# Fitting an antibody Fv to a Capnocytophaga lipocalin-like protein

This site on a lipocalin-like domain-containing protein from Capnocytophaga posed a problem of mixed chemistry. Its strands set hydrophobic side chains beside acids and hydroxyls, and its loops added more charge, so a binder had to bury nonpolar surface without stranding polar groups. All structures and outcomes here reflect a computational model's view of the interface, not laboratory measurement.

Target sequence: MRKLVGLAAVLALMGACSKKNASLEGNWKIGTITVNGKTQPLDDCTQKTYLSFGKDSITYHSFVAFDNCKENISSLAYVATSDSIKVTNELKRIERSHYQIKGDTLTITDEAEIRGQKLVSKVKLIRMTSDK

Starting Fv: VH: QVQLVQSGAEVKKPGASVKVSCKASGYSIFGRSIHWVRQAPGQGLEWMGYIDRLTDGAEYNEKFRGKATMTSDTSASTAYMELSSLRSDDTAVYYCARGIFQSLILFYWGQGTTVTVSS VL: DIVMTQSPSTLSASVGDRVTITCKASQDINEYLAWYQQKPGKAPKLLISDADTLLSGVPSRFSGSGSGTEFTLTISSLQPDDFATYFCQQQLKSPATFGQGTKLEIK

Co-folded model of the target and the binder:
Amino acid sequence: MRKLVGLAAVLALMGACSKKNASLEGNWKIGTITVNGKTQPLDDCTQKTYLSFGKDSITYHSFVAFDNCKENISSLAYVATSDSIKVTNELKRIERSHYQIKGDTLTITDEAEIRGQKLVSKVKLIRMTSDK
Amino acid sequence: QVQLVQSGAEVKKPGASVKVSCKASGYSIFGRSIHWVRQAPGQGLEWMGYIDRLTDGAEYNEKFRGKATMTSDTSASTAYMELSSLRSDDTAVYYCARGIFQSLILFYWGQGTTVTVSS
Amino acid sequence: DIVMTQSPSTLSASVGDRVTITCKASQDINEYLAWYQQKPGKAPKLLISDADTLLSGVPSRFSGSGSGTEFTLTISSLQPDDFATYFCQQQLKSPATFGQGTKLEIK
Repeated sequence: MRKLVGLAAVLALMGACSKKNASLEGNWKIGTITVNGKTQPLDDCTQKTYLSFGKDSITYHSFVAFDNCKENISSLAYVATSDSIKVTNELKRIERSHYQIKGDTLTITDEAEIRGQKLVSKVKLIRMTSDK
Repeated sequence: QVQLVQSGAEVKKPGASVKVSCKASGYSIFGRSIHWVRQAPGQGLEWMGYIDRLTDGAEYNEKFRGKATMTSDTSASTAYMELSSLRSDDTAVYYCARGIFQSLILFYWGQGTTVTVSS
Repeated sequence: DIVMTQSPSTLSASVGDRVTITCKASQDINEYLAWYQQKPGKAPKLLISDADTLLSGVPSRFSGSGSGTEFTLTISSLQPDDFATYFCQQQLKSPATFGQGTKLEIK
């Protein structure tokens, strides 16, 4: 019973929870992927991909062209701050991605470096309406 | 940091099978696919397919369908490629490489695994 | 499948030379082309993505250009470390396909 707590003091907490839910939680359809500033091609099936952010998990709804656009579903636990998404991989290491929401657009940015080469990837996603 | 470490060289007889491993440490929330590329002696590069380590979804180059089987073990952060019914023309260096999502750009490559098939 | 054709197959050049390697696609791939360098006994190394985007840490003497069906890799002043085999690869759609390679030999 998440929003059932008491009284006048609780109204401020309910307001904060409502604002957080409107920010990251929800369904986000993939729009574009860029790598070091260059937009990457996506096939028609992959373009249907969307992410569902719950309170503590990200659910991927991926579509594979090879398998006739069959939906593949997987989930990953996460924790978010005001500007970062943190996930724990299978090696118990924390991976951090920066995120920013502007209107209905979510941008997730990853930076990685291997052998002196920096890789910056950005995924832009568009908030989905409830009719999806 | 992202690193891909492959299993060591293998020498096999025709008709046998081999399973090459690729341990991939680190990843972003979108960079979980492992691609496999082969290079026969003195030849160019051939893309064999990829596997998504989270969903176990795979896409194969039709040339290698039935020859190669790609799998993953998420608890060990390891992708595998098994080659069956080996013939001498399967002799090659086999690379794993990491892309982002389903991107075909191969940013990070393993050191390669030499598979030699000889009678 | 999209066929990628490189020329020349072998190129001999001296330190300090400007060299150009050409890659042609059998169909329009827009800018979706990568260049890799491979030294003997080593894995390929990504140099350029998206036809002209140089990865950080790659020397600035390397550059790429082109779009559509014709692409070039240029080394403006060849260094001893640059002799290797170079491959182009289309990034547009599955299956990924590579050019046959250009072996760059230093005279």

Binder residues are marked heavy or light, and all others belong to the target. Numbering runs sequentially along each chain, not by an antibody scheme. Each step mutated the incumbent, the best design so far.

## Step 1: heavy I29→L + heavy F30→L

In CDR-H1, heavy I29 touched I108 and hydrogen-bonded through its backbone to Y60, while heavy F30 lay against L51, I108 and V123. The variant's predicted affinity was higher than the start's, and it became the incumbent.

Heavy L29 contacted Y60, S97 and I108, and heavy L30 met D110 and V123. The first leucine may have fitted the strands better, but neither mutation was tested alone.

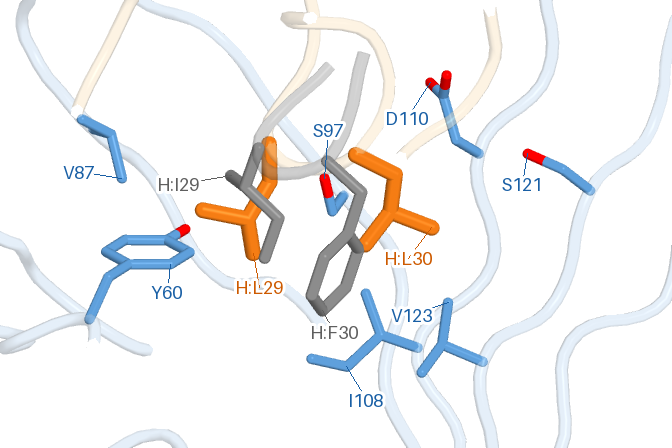
Heavy I29→L + heavy F30→L, with old side chains gray, new ones orange, and target residues including Y60, S97, I108 and V123 blue. Dashes in these pictures mark polar contacts in a single prediction; the text goes by what most predictions agree on, which may be fewer bonds.

## Step 2: heavy S103→L

Heavy S103, in CDR-H3, only grazed Q40. Introducing leucine sharply lowered predicted affinity, and the incumbent stood.

The variant could not be placed reliably on the target, so no contacts explained the loss. The larger side chain may have been hard to accommodate in this design.

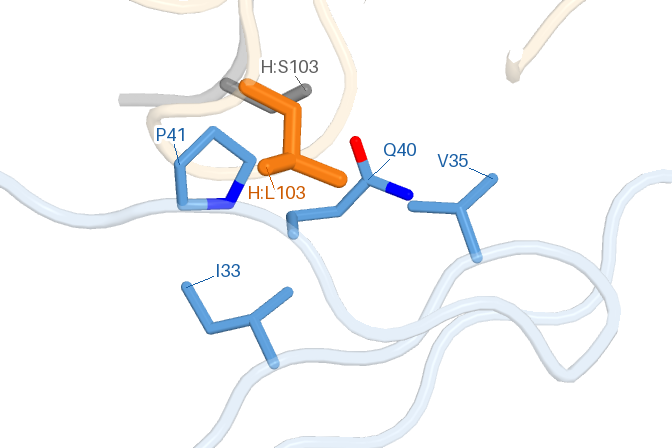
Heavy S103→L, overlaid on the incumbent's pose, near target I33, V35, Q40 and P41.

## Step 3: heavy L54→N

Heavy L54, in CDR-H2, rested against Y60, S74 and L76, with a backbone hydrogen bond to S74. With asparagine there, modelled target engagement was greatly reduced, and leucine stayed.

No dependable binding geometry emerged. Asparagine is close to leucine in size, which suggested that its polar amide was a poor partner for the target's tyrosine ring and leucine.

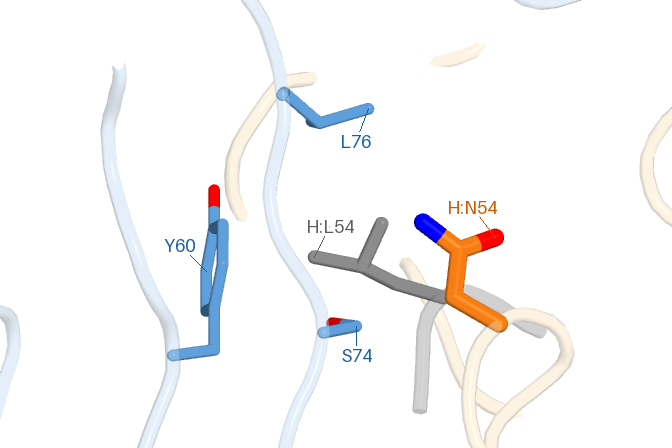
Heavy L54→N beside target Y60, S74 and L76.

## Step 4: heavy F107→L

Heavy F107, in CDR-H3, leaned on L119. In terms of predicted binding, leucine was a large setback and was not kept.

Heavy L107 still reached L119, but hydrogen bonds from heavy Y27 to E95 and from light Y32 to T39 disappeared. The aromatic ring may have braced the surrounding loops in a way the smaller side chain could not.

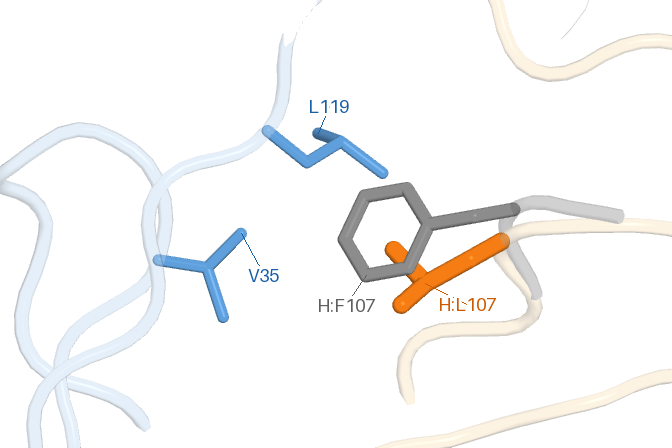
Heavy F107→L with target V35 and L119.

## Step 5: heavy S28→D + heavy E59→W

Heavy S28, in CDR-H1, hydrogen-bonded to D110, while heavy E59, in CDR-H2, touched F66 close to the like-charged D43. The pair was expected to weaken binding severely and was dropped.

The modelled complex was too uncertain to read. Aspartate beside D110 could have caused repulsion, and tryptophan could have crowded the F66 loop, but their effects were not separated.

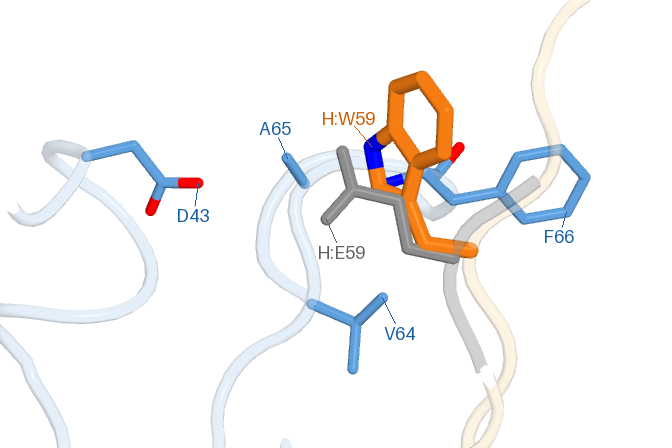
Heavy E59→W, superimposed on the incumbent's pose, with target D43, V64, A65 and F66.

## Step 6: heavy L54→E + heavy I100→L

Heavy L54 covered Y60, S74 and L76, whereas heavy I100, in CDR-H3, skimmed L119 and S121. Were the binder to take on both mutations, the predicted result would be a large loss of binding, so neither was retained.

The variant found no convincing placement. Burying a charge against Y60 and L76 was a plausible cost, consistent with step 3, though heavy L100 may have contributed.

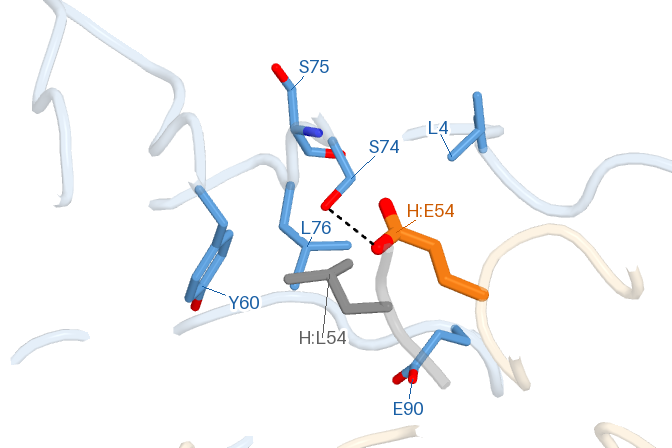
Heavy L54→E near target Y60, S74, L76 and E90.

## Step 7: heavy S28→G + heavy L30→F

Heavy S28 hydrogen-bonded to D110, and heavy L30 touched D110 and V123. Predicted affinity was much higher than the incumbent's, and both mutations were carried forward.

The restored heavy F30 reached L51, I108 and V123, while heavy G28 only brushed S97 and D110. Heavy L29 gained a backbone hydrogen bond to Y60, and heavy R32 formed a salt bridge with E95 as heavy Y27 released it. The ring probably filled the hydrophobic space better, and glycine may have let the loop settle, but the credit belonged to the pair.

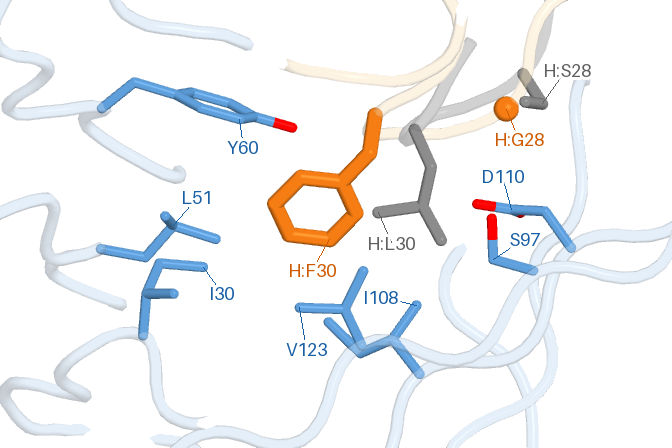
Heavy S28→G + heavy L30→F among target L51, S97, I108, D110 and V123.

## Step 8: heavy D56→G + light L92→A

Heavy D56, in CDR-H2, had no lasting target contact, while light L92, in CDR-L3, sat against P41. Introducing both mutations greatly lowered computed affinity, and they were set aside.

Heavy G56 remained unengaged, light A92 scarcely reached P41, and light Y32 lost its hydrogen bond to the T39 backbone. Shortening the leucine may have loosened the hold on that target loop.

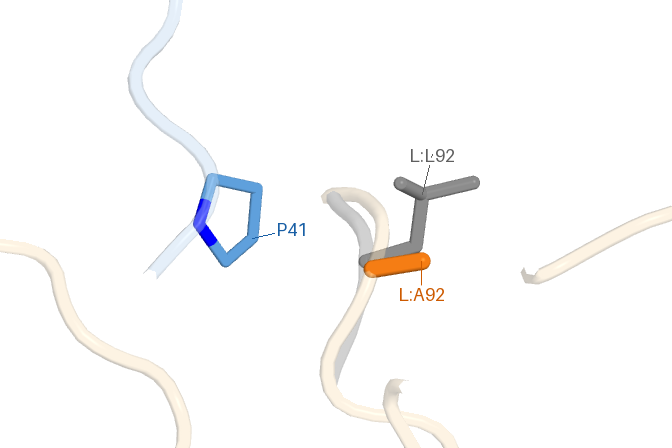
Light L92→A beside target P41.

## Step 9: heavy D56→G

Heavy D56, without a regular target partner, was now mutated alone. Predicted target engagement was comparable to that of the incumbent, which was retained.

Glycine lightly touched N72, and contact with V35 passed from heavy F107 to heavy I105. This tolerance pointed to light L92→A, alone or in combination, as the likely problem in step 8.

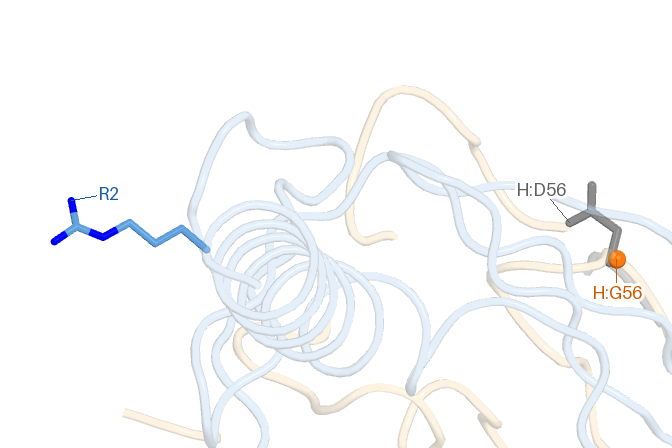
Heavy D56→G with target R2.

## Step 10: heavy T55→I + heavy F107→I

Heavy T55, in CDR-H2, contacted S74, and heavy F107 spanned V35 and L119. In terms of modelled binding, the pair fell far behind the incumbent and was discarded.

Heavy I55 met V64 and N72, heavy I107 kept only L119, and heavy L54 lost its L76 contact and S74 hydrogen bond. Removing the ring probably hurt, as in step 4, though the disturbance in CDR-H2 could also have mattered.

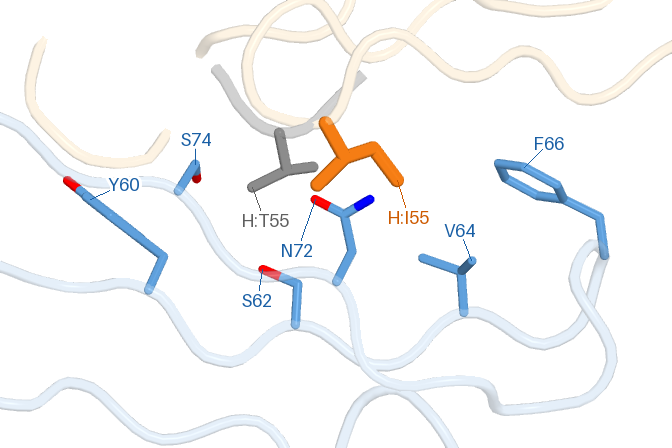
Heavy T55→I near target S62, V64, N72 and S74.

## Step 11: heavy F30→P + heavy R32→N

Heavy F30 nestled among L51, I108 and V123, and heavy R32 paired with E95. These mutations were expected to weaken binding greatly, and the incumbent held.

The binder shifted on the target. Heavy P30 hardly reached V123, heavy N32 had no stable partner, and heavy L29 lost its Y60 hydrogen bond and contacts with S97 and I108. Lost hydrophobic bulk, lost charge pairing and proline's restricted backbone could each have unseated CDR-H1.

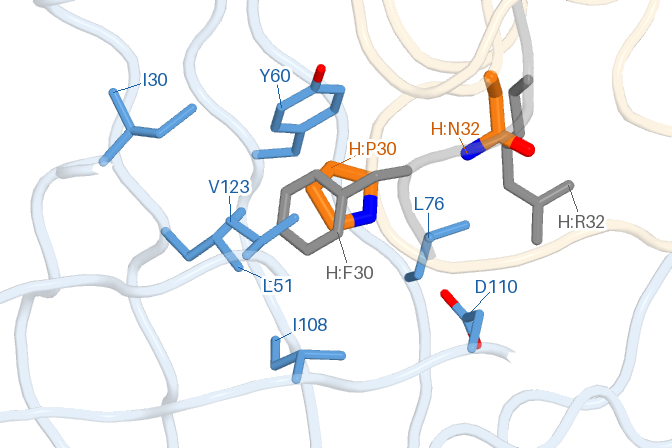
Heavy F30→P + heavy R32→N with target L51, Y60, I108 and V123.

## Step 12: heavy F101→M

Heavy F101, in CDR-H3, contacted I30, I33, L42, T46 and T49. Were the binder to take on methionine, predicted binding would be about unchanged, so phenylalanine remained.

Heavy M101 kept I30 and I33, while heavy R65 gained a salt bridge with D67. A flexible hydrophobic side chain apparently sufficed, perhaps helped by the new charge pair.

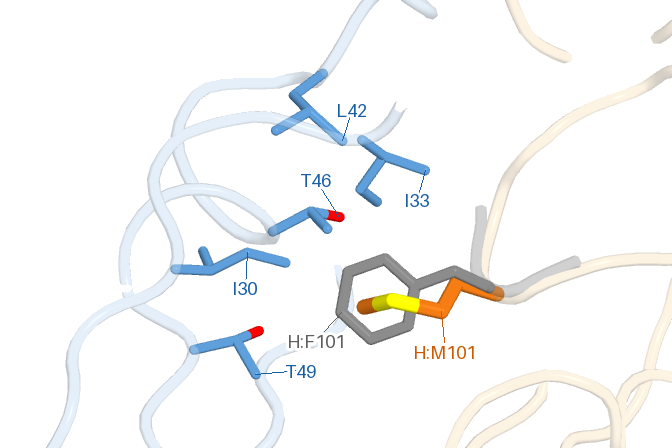
Heavy F101→M among target I30, I33, L42, T46 and T49.

## Step 13: heavy T55→F + heavy E59→K

Heavy T55 touched S74, and heavy E59 lay against F66 near the acidic D43. The variant's predicted affinity was lower than the incumbent's, and it was not adopted.

Heavy F55 met Y60 and S62 and made a backbone hydrogen bond to N72, while heavy K59 formed a salt bridge with D43. Heavy F101 lost T49, but the otherwise attractive contacts did not explain the decline.

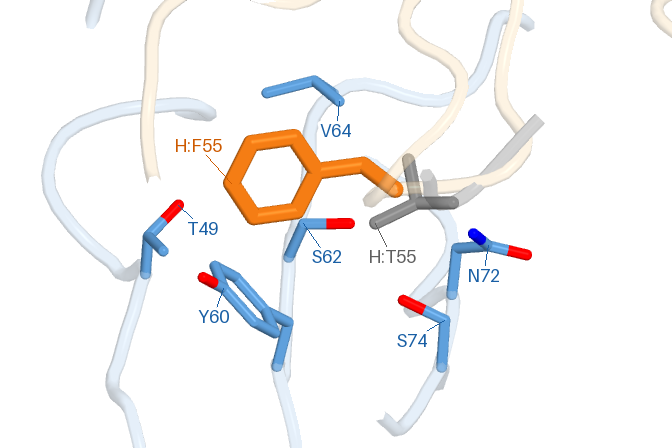
Heavy T55→F near target Y60, S62, N72 and S74.

## Step 14: heavy S103→L

In the current incumbent, heavy S103 hydrogen-bonded to Q40. Introducing leucine raised predicted affinity, and this variant took over.

Heavy L103 lay against I33 and Q40. Heavy F101 traded I30 and I33 for S62, while heavy Q102 and heavy E59 gained hydrogen bonds to the backbones of F63 and A65, respectively. The same mutation had fared far worse in step 2, before heavy S28→G + heavy L30→F. The revised CDR-H1 may have seated the binder so that CDR-H3 could rearrange around leucine.

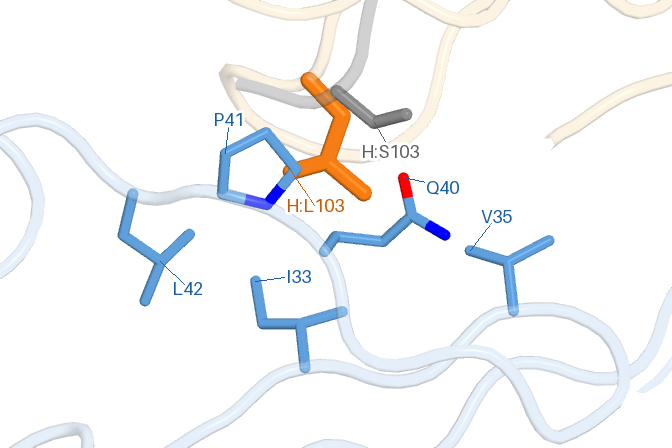
Heavy S103→L beside target I33, V35, Q40 and L42.

## Step 15: heavy L29→P + heavy E59→K

Heavy L29 contacted I58, I85, S97 and I108, with backbone hydrogen bonds to Y60 and D110. Heavy E59 touched V64 and F66 and bonded to the A65 backbone. In terms of predicted binding, the pair was a major retreat and was rejected.

Heavy P29 merely skirted Y60, S97 and D110, and heavy K59 touched A65. Proline lacks both leucine's reach and a backbone amide hydrogen, a likely cost here, although lysine's share was unresolved.

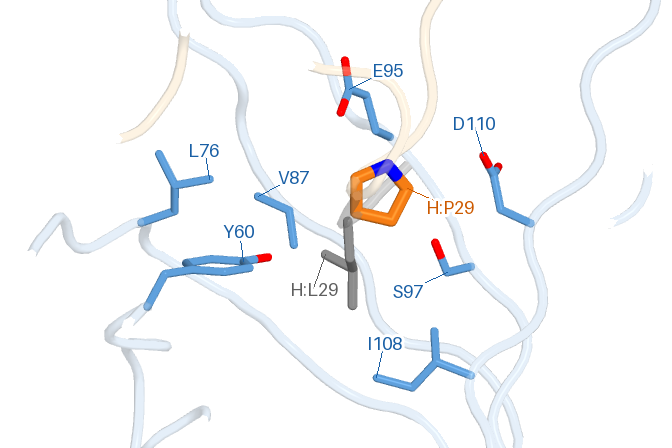
Heavy L29→P with target Y60, S97, I108 and D110.

## Step 16: heavy L54→N + heavy E59→K

Heavy L54 rested on Y60, S74 and L76, while heavy E59 engaged V64, A65 and F66 near D43. The combination was expected to weaken binding, leaving the incumbent in place.

Heavy N54 kept only a faint contact with S74. Heavy K59 paired with D43 and retained V64 and F66, but not the A65 hydrogen bond. The salt bridge apparently could not offset these losses.

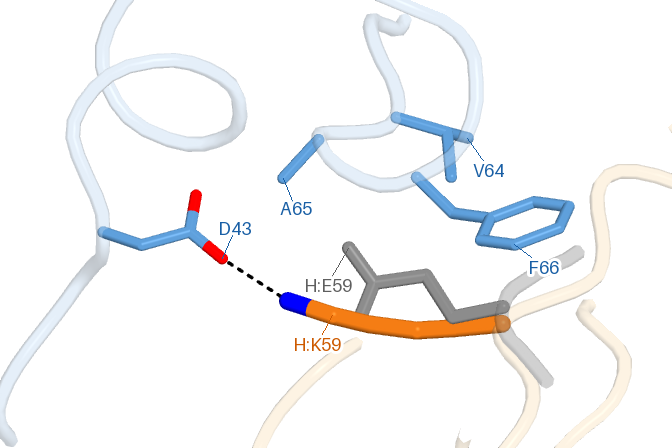
Heavy E59→K near target D43, V64, A65 and F66.

## Step 17: heavy D56→G + heavy A58→T

Heavy D56 now formed a salt bridge with K3, and heavy A58, also in CDR-H2, brushed V64 and F66. Were the binder to adopt both mutations, essentially no change in binding would be predicted, so the incumbent stayed.

Heavy G56 grazed N72, and heavy T58 remained as peripheral as alanine. New salt bridges from heavy R32 and heavy R53 to E90 may have compensated for losing K3.

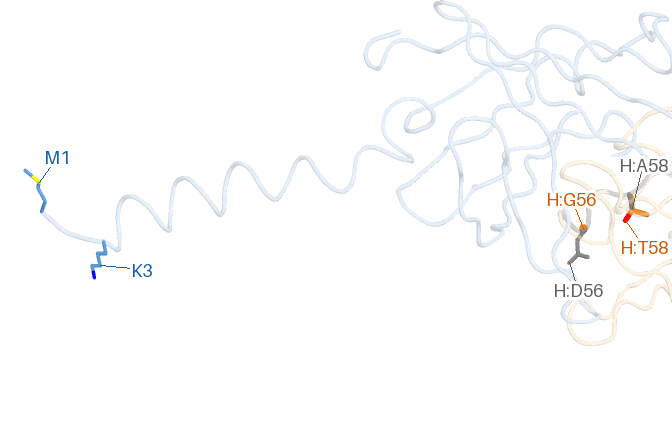
Heavy D56→G + heavy A58→T with target M1 and K3.

## The final design and what the target wants

The best design came from step 14 and was predicted to bind far better than the start. Its net mutations were heavy S28→G + heavy I29→L + heavy S103→L.

Final Fv: VH: QVQLVQSGAEVKKPGASVKVSCKASGYGLFGRSIHWVRQAPGQGLEWMGYIDRLTDGAEYNEKFRGKATMTSDTSASTAYMELSSLRSDDTAVYYCARGIFQLLILFYWGQGTTVTVSS VL: DIVMTQSPSTLSASVGDRVTITCKASQDINEYLAWYQQKPGKAPKLLISDADTLLSGVPSRFSGSGSGTEFTLTISSLQPDDFATYFCQQQLKSPATFGQGTKLEIK

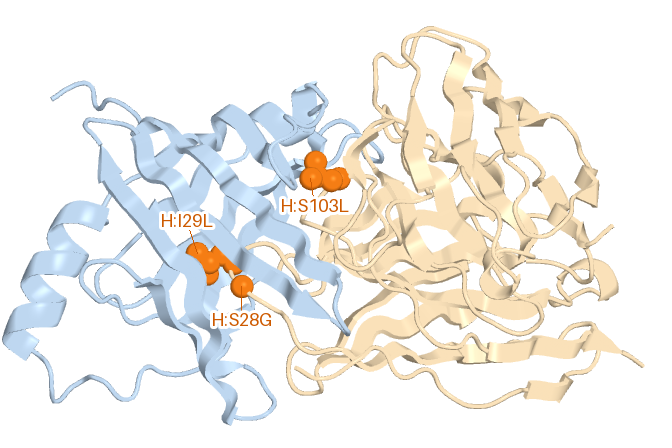
The whole final complex, with the target pale blue, the binder pale orange and side chains that differ from the start as orange spheres.

The predictions favored hydrophobic anchors on the target's strands: leucine at heavy 29 against I58, I85 and I108, phenylalanine at heavy 30 against L51 and V123, and leucine at heavy 54 against Y60 and L76. Glycine at heavy 28 and the salt bridge from heavy R32 to E95 accompanied this arrangement, though no CDR-H1 mutation was tested alone.

In CDR-H3, they favored an aromatic ring at heavy 107 near L119, while heavy 101 accepted phenylalanine or methionine. Leucine at heavy 103 helped only with the revised CDR-H1. Light L92 against P41 appeared worth preserving, alongside polar light-chain contacts with K38, T39 and Q40. Heavy 56 and 58 tolerated the substitutions tried.

The predictions argued against polar or charged residues at heavy 54 and smaller aliphatic ones at heavy 107. Paired mutations also cast doubt on proline at heavy 29 or 30, an acid at heavy 28 beside D110, and bulkier hydrophobic residues at heavy 55. No variant with lysine at heavy 59 improved predicted binding, even when it paired with D43, so preserving the hydrophobic fit looked a better investment than adding that salt bridge.